Researcher: The target is the sensor of an ECF-type sigma factor from Flavobacteriaceae, possibly just one domain.

Target sequence: MKKFISILVLLVCLASYGQTDERHERIKALKVPFITEELELTPAEAEKFWPIYNSYDKRMHDLRERERELFKEKFSRSGSKNKLSESQAQNLIEKYNALQKEKYQVEREMLKDLTQKLPASKMVFLPEVERNFGRKLWEEYKKRKNN

Starting binder: DRRRRARRALRRLRRYVRRLRRGGGPSDDDLERLRELVLTFLQVSTRDEAIAAIIEILYDNDQDDINKVIFMTVYDYYDADAALEIIESVD

Structure prediction before any mutation:
């Protein structure tokens, strides 16, 4: 009886973690071929591109999460019983500016690392191709809703 | 508090979507204001609250230019995971 409960809790935790991993893997399964094709990467170029891109994409994801937390803190404090003090507001401004600087540095470092191993003539289009992936997902939503 | 501001932001967003729907084709300026209202709502909401509300708005509205701005704003603010969650909500 106790072993069933322990096993069930573990399975629920694994299922929850597995669902998040499944969506992440489905996104990679869509994103990898899309970006590879749109940037016209050869197989050799793709082998160099993806380890670099994935490393920087993870860093950017973490920075965007920190930025969302900062916005939540800003609006929570300004909408609470207590208004922001001048020192709290200055601290939020400093954190926001530091985050923007760090995001810029990550993007610059990624393009530097990519262009050291890959043609700059292809890498210059990466921001547009990333935006186009969002449009691909929108077209998928539209297709599902209309069907 | 945060919940009150989230509810206010959502009401403003929903009201603006209804206005755009009634007014025919929204201008580029209208769509930029829509993006700003979506961002405001996302910033004061939890992820789960935001995605649930956005799914309802997108389901209730048929105008693609409006829905595209809303969808793309969620993609830009969060990520592809949030976007895929919205896609998967359609049965």
């Amino acid at each position: 009886m106790k072993k069933f409960i322990s096993i069930l809790v573990l399975l629920v935790c694994l299922a929850s973690y597995g669902q998040t991993d499944e969506r992440h893997e489905r996104i990679k399964a869509l994103k990898v071929p899309f970006i590879t094709e749109e940037l016209e990467l050869t197989p050799a170029e793709a082998e160099k591109f993806w380890p670099i891109y994935n490393s920087y994409d993870k860093r950017m994801h973490d920075l965007r999460e920190r930025e969302r937390e900062l916005f939540k803190e800003k609006f929570s404090r300004s909408g609470s019983k207590n208004k922001l003090s001048e020192s709290q507001a200055q601290n939020l401004i400093e954190k926001y500016n530091a985050l923007q600087k760090e995001k810029y540095q990550v993007e610059r470092e990624m393009l530097k690392d990519l262009t050291q191993k890959l043609p700059a003539s292809k890498m210059v289009f990466l921001p547009e191709v990333e935006r186009n992936f969002g449009r691909k997902l929108w077209e998928e939503y539209k297709k599902r809703k209309n069907n | 508090d945060r919940r009150r501001r989230a509810r206010r932001a959502l009401r403003r967003l929903r009201r603006y979507v209804r206005r755009l729907r009634r007014g025919g084709g929204p201008s580029d300026d209208d769509l930029e204001r829509l993006r700003e209202l979506v961002l405001t709502f996302l910033q004061v909401s939890t992820r789960d609250e935001a995605i649930a509300a956005i799914i309802e708005i997108l389901y209730d509205n048929d105008q693609d230019d409006i829905n595209k701005v809303i969808f793309m704003t969620v993609y830009d603010y969060y990520d592809a995971d949030a976007a895929l969650e919205i896609i998967e909500s359609v049965d």

Modeller: All structures and binding outcomes here are predictions, with no measurements behind them.

Researcher: What does E88Q do to predicted binding?

Modeller: Nothing. Glu88, in binder helix 5, forms salt bridges with target Arg23 and Arg26. Neutral glutamine gives up both, so they appear dispensable.

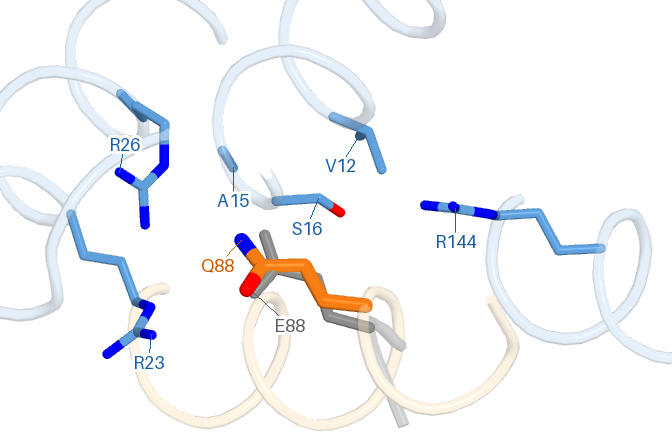
E88Q near target Arg23, Arg26 and Arg144, with the old side chain gray, the new one orange and target residues blue. Dashes in these pictures mark polar contacts in a single prediction; the text counts only contacts that most of the models share.

Researcher: Is the Y75N variant a stronger binder?

Modeller: No, it is predicted to bind about as well. Tyr75, in helix 4, hydrogen-bonds to the backbone of target Glu130 and lies against Phe133, Gly134 and Leu137. The smaller asparagine only grazes the target, and the contacts don't explain why that costs so little.

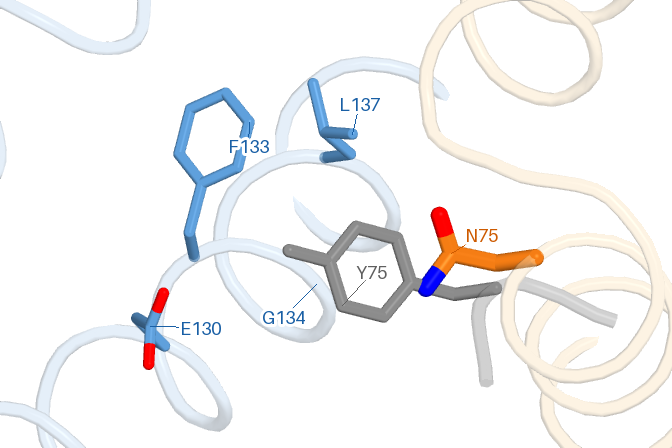
Y75N beside target Glu130, Phe133, Gly134 and Leu137.

Researcher: Say whether L58K raises binding.

Modeller: It doesn't; it lowers predicted binding. Like leucine, lysine at this helix 3 position rests against target Tyr141 and hydrogen-bonds through its backbone to Lys145. However, binder Asp62 loses its salt bridge to that lysine, and Val90 loses contact with it. The added positive charge may disturb Lys145. We keep leucine.

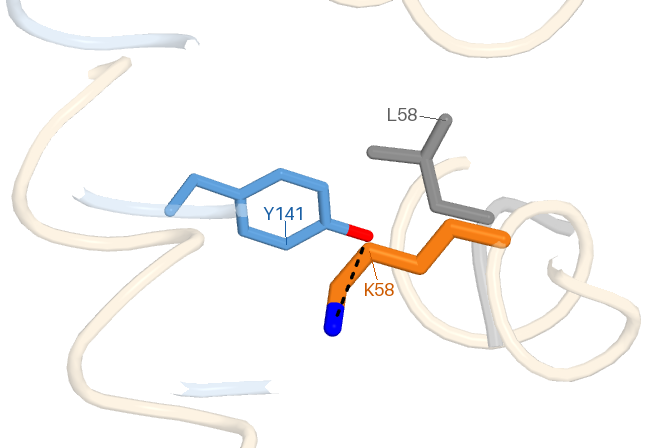
L58K beside target Tyr141.

Researcher: What is the predicted effect of K68R?

Modeller: None. Lys68, in helix 4, touches target Trp138 and sits near the like charge of Arg135. Arginine keeps the tryptophan contact and avoids that close approach, without evident benefit.

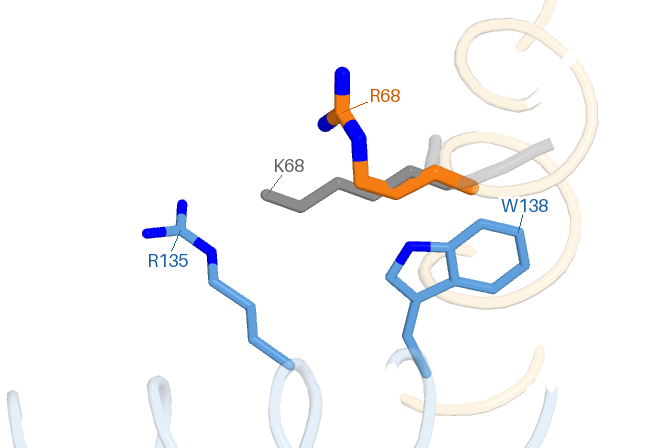
K68R with target Arg135 and Trp138.

Researcher: Does the N61S variant bind more strongly?

Modeller: No, about equally in the prediction. This binder loop residue hydrogen-bonds to target Lys145 through its backbone, which serine does too.

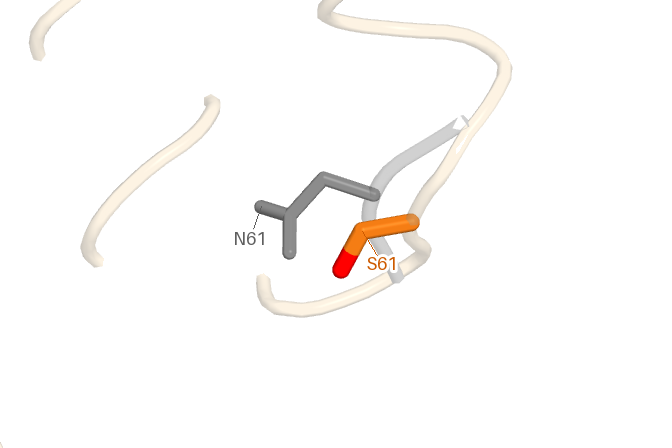
N61S, with the old binder overlaid on the new pose and no target residue near enough to draw.

Researcher: Does D81E raise binding?

Modeller: It does, in the prediction. Asp81, in helix 5, lies against target Arg23 and forms a salt bridge with it. Glutamate keeps the contact but loses the bridge, so the contacts don't explain the gain. Possibly it helps that glutamate suits a helix better than aspartate. This becomes the working design.

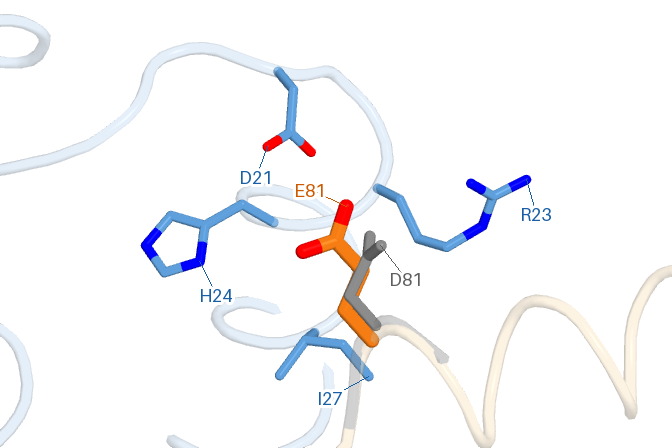
D81E near target Asp21, Arg23, His24 and Ile27.

Researcher: Give me the predicted effect of R5A.

Modeller: None. Arg5, in helix 1, leans on target Phe75 in the working design. Alanine makes no lasting contact, suggesting that the arginine contributes little.

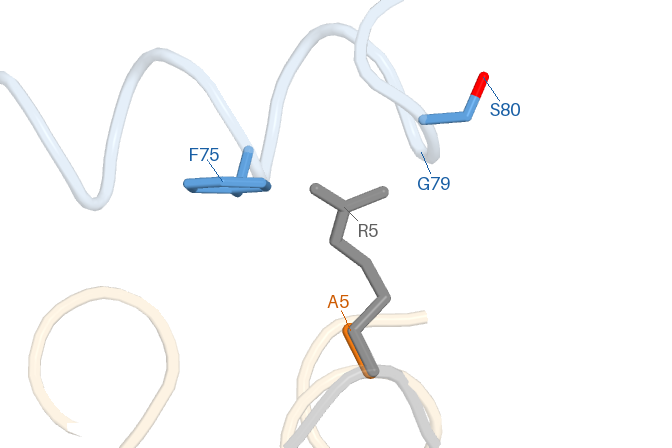
R5A near target Phe75, Gly79 and Ser80.

Researcher: Is the L58E variant a stronger binder?

Modeller: No, it is predicted to be far weaker. Glutamate loses leucine's contacts with target Tyr141 and Lys145, and the binder shifts. Binder Asn61 and Asp62 also release Lys145, and a new salt bridge from Asp64 to target Lys142 doesn't compensate. Since either charge hurts, this position probably needs a hydrophobic side chain against the tyrosine ring. Leucine stays.

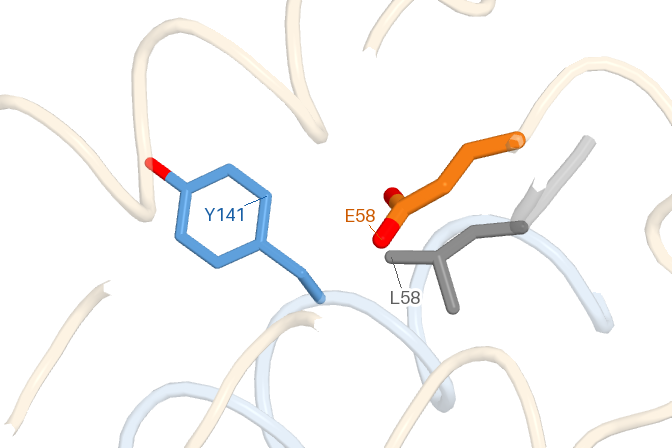
L58E with target Tyr141.

Researcher: Say whether A80F raises binding.

Modeller: It doesn't; predicted binding falls sharply. Ala80, in helix 5, sits against target Ile27, whereas phenylalanine meets Lys28 instead. Binder Glu81 and Glu85 lose target Arg23, and binder Gln43 loses target Phe71. The ring is probably too bulky for helix 5 to settle closely, so we keep alanine.

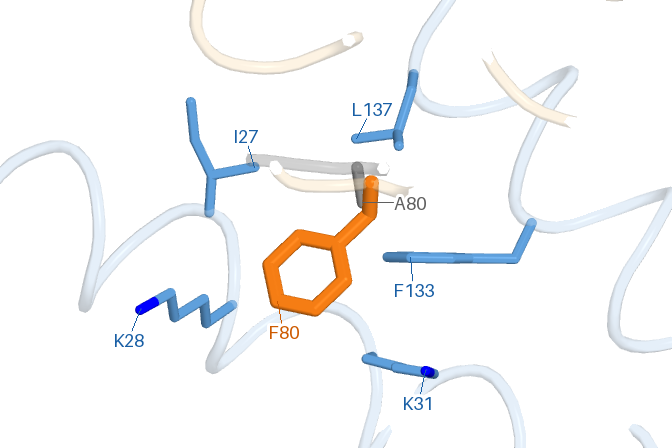
A80F among target Ile27, Lys28, Lys31, Phe133 and Leu137.

Researcher: How does predicted binding respond to N67M?

Modeller: Decline. Both side chains touch target Trp138 from helix 4, but with methionine the binder shifts. Its Gln43, Val44 and Leu58 leave target Phe71, Phe75 and Tyr141, respectively, and its Arg47 nears the like charge of target Arg68. The longer side chain may be hard to accommodate. Asparagine stays.

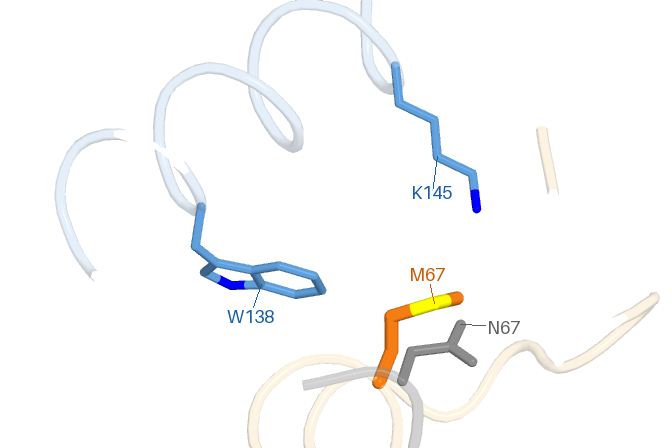
N67M with target Trp138 and Lys145.

Researcher: Is the L84V variant a stronger binder?

Modeller: No, it is predicted to be weaker. From helix 5, Leu84 reaches target Arg23, Arg26 and Ile27, while valine misses Arg26. Shorter and branched near the backbone, valine probably fills the space less well and is less comfortable in a helix. We keep leucine.

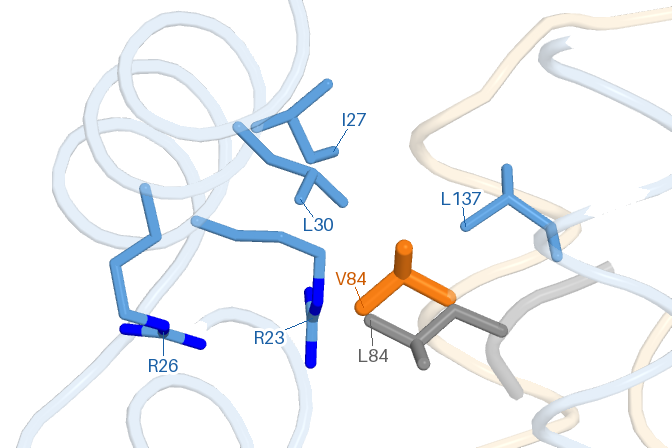
L84V among target Arg23, Arg26, Ile27, Leu30 and Leu137.

Researcher: Does V44A raise binding?

Modeller: It doesn't; it lowers predicted binding. Val44, in helix 2, nestles against target Phe75, and alanine loses that contact. Its lone methyl seems too short to reach the ring, so valine stays.

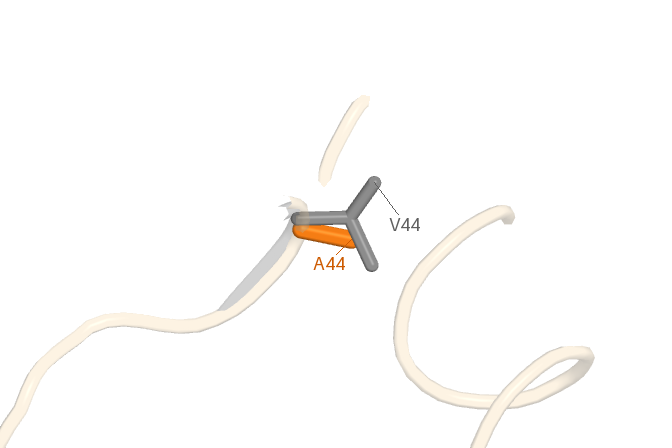
V44A, with the old binder overlaid on the new pose and no target residue near enough to draw.

Researcher: A verdict on the predicted effect of K68Y?

Modeller: None. Tyrosine keeps the contact with target Trp138 and removes the positive charge near Arg135. With lysine, arginine and tyrosine performing alike, the charge here seems unimportant.

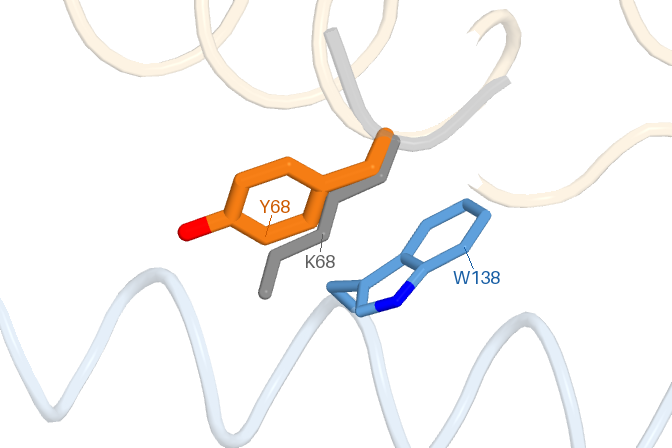
K68Y beside target Trp138.

Researcher: Does the I86L variant bind more strongly?

Modeller: No, it is expected to bind about as well. Ile86, in helix 5, rests on target Tyr141, which leucine only brushes. That particular contact appears secondary.

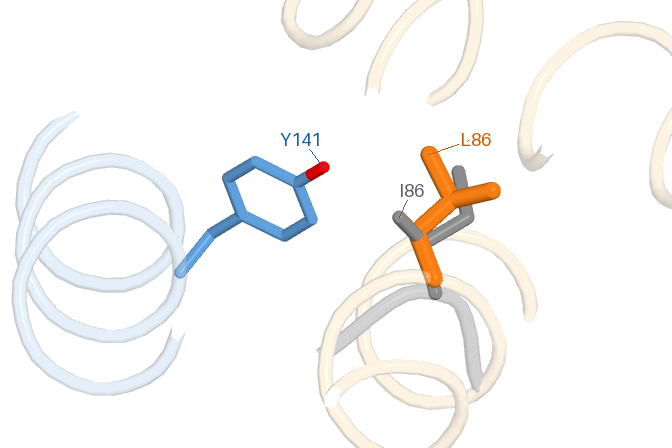
I86L beside target Tyr141.

Researcher: Say whether E81A raises binding.

Modeller: It doesn't; predicted binding is flat. Alanine still touches target Arg23, so neither glutamate's charge nor its length seems necessary. The earlier gain may come from removing aspartate, as alanine also favors helices. Glu81 remains in the working design.

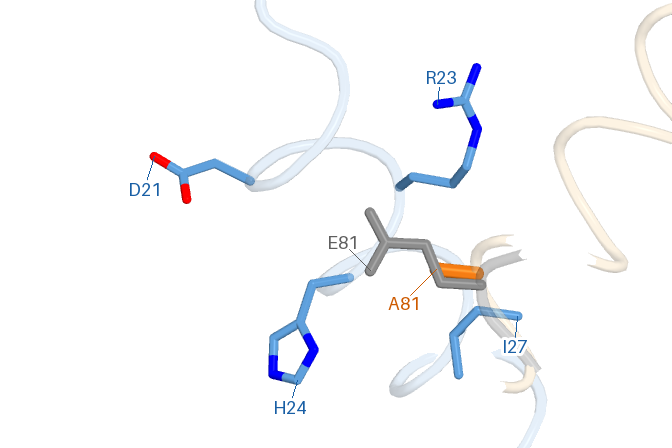
E81A near target Asp21, Arg23, His24 and Ile27.

Researcher: Describe the predicted consequence of R2L.

Modeller: Improvement. Arg2, at the start of helix 1, has no stable contact with the target. Leucine settles against target Phe75 and Ser76, probably adding hydrophobic cover to the ring that binder Val44 also touches. This becomes the working design.

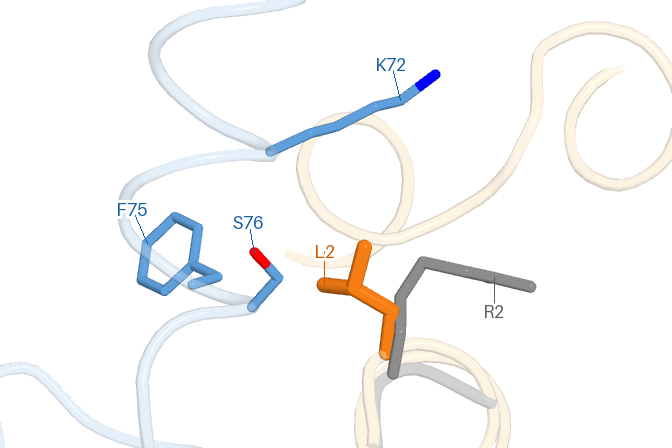
R2L near target Lys72, Phe75 and Ser76.

Researcher: With Leu2 in place, is the V44A variant a stronger binder?

Modeller: No, it is predicted to be much weaker. Position 44 again loses target Phe75, and now binder Leu2, Arg5 and Ser45 also lose their contacts with target Ser76, Phe75 and Lys72, respectively. Val44 seems to support this whole patch, and Leu2 cannot stand in for it. We keep valine.

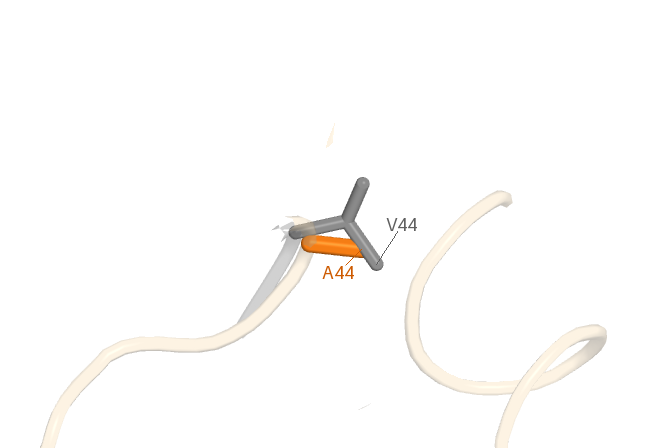
V44A, with the preceding binder superimposed on the new pose and no target residue close enough to show.

Researcher: Does L2I raise binding?

Modeller: It doesn't; predicted binding stays level. Isoleucine keeps target Phe75 and trades Ser76 for Lys72, so either hydrophobic shape seems to serve. A new hydrogen bond from binder Asp79 to target His61 brings no evident gain. Leu2 stays.

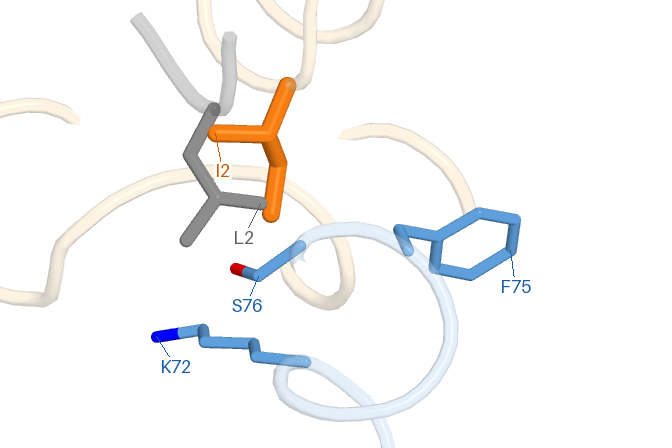
L2I near target Lys72, Phe75 and Ser76.

Researcher: Which design is best overall?

Modeller: The one carrying D81E and R2L. It is predicted to bind better than the starting design, and its interface is modelled with confidence.

Final binder: DLRRRARRALRRLRRYVRRLRRGGGPSDDDLERLRELVLTFLQVSTRDEAIAAIIEILYDNDQDDINKVIFMTVYDYYDAEAALEIIESVD

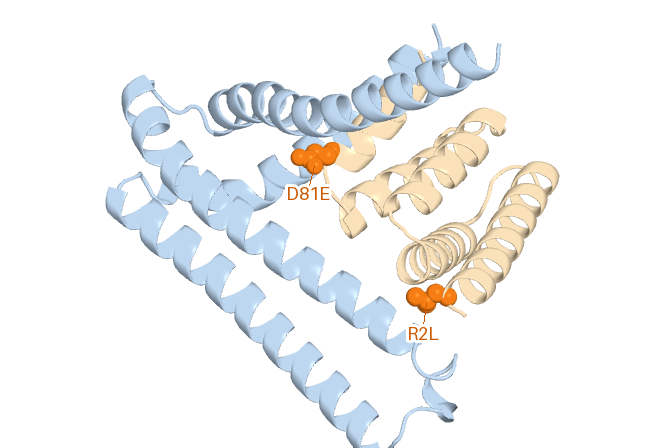
The final complex, with the target pale blue, the binder pale orange and the mutated side chains as orange spheres.

Researcher: What does this target want from a binder?

Modeller: The predictions favor well-fitted hydrophobic contacts in three places. Target Phe75 wants binder Val44, supplemented by leucine or isoleucine at position 2. Target Tyr141 wants Leu58, with the nearby binder loop holding Lys145. Around target Arg23, Arg26 and Ile27, the preference is for small Ala80, full-length Leu84, and glutamate or alanine rather than aspartate at 81.

Beside target Trp138, asparagine at 67 fares better than methionine. Binder Phe71 and Ile87 also contact target Leu137 and Tyr141, though no variant tests them. Binder positions 5, 61, 68, 75, 86 and 88 tolerate the mutations tried, and the salt bridges to target Arg23 and Arg26 look optional. The predictions argue against a charge at 58, bulk at 80, and shorter side chains at 44 or 84.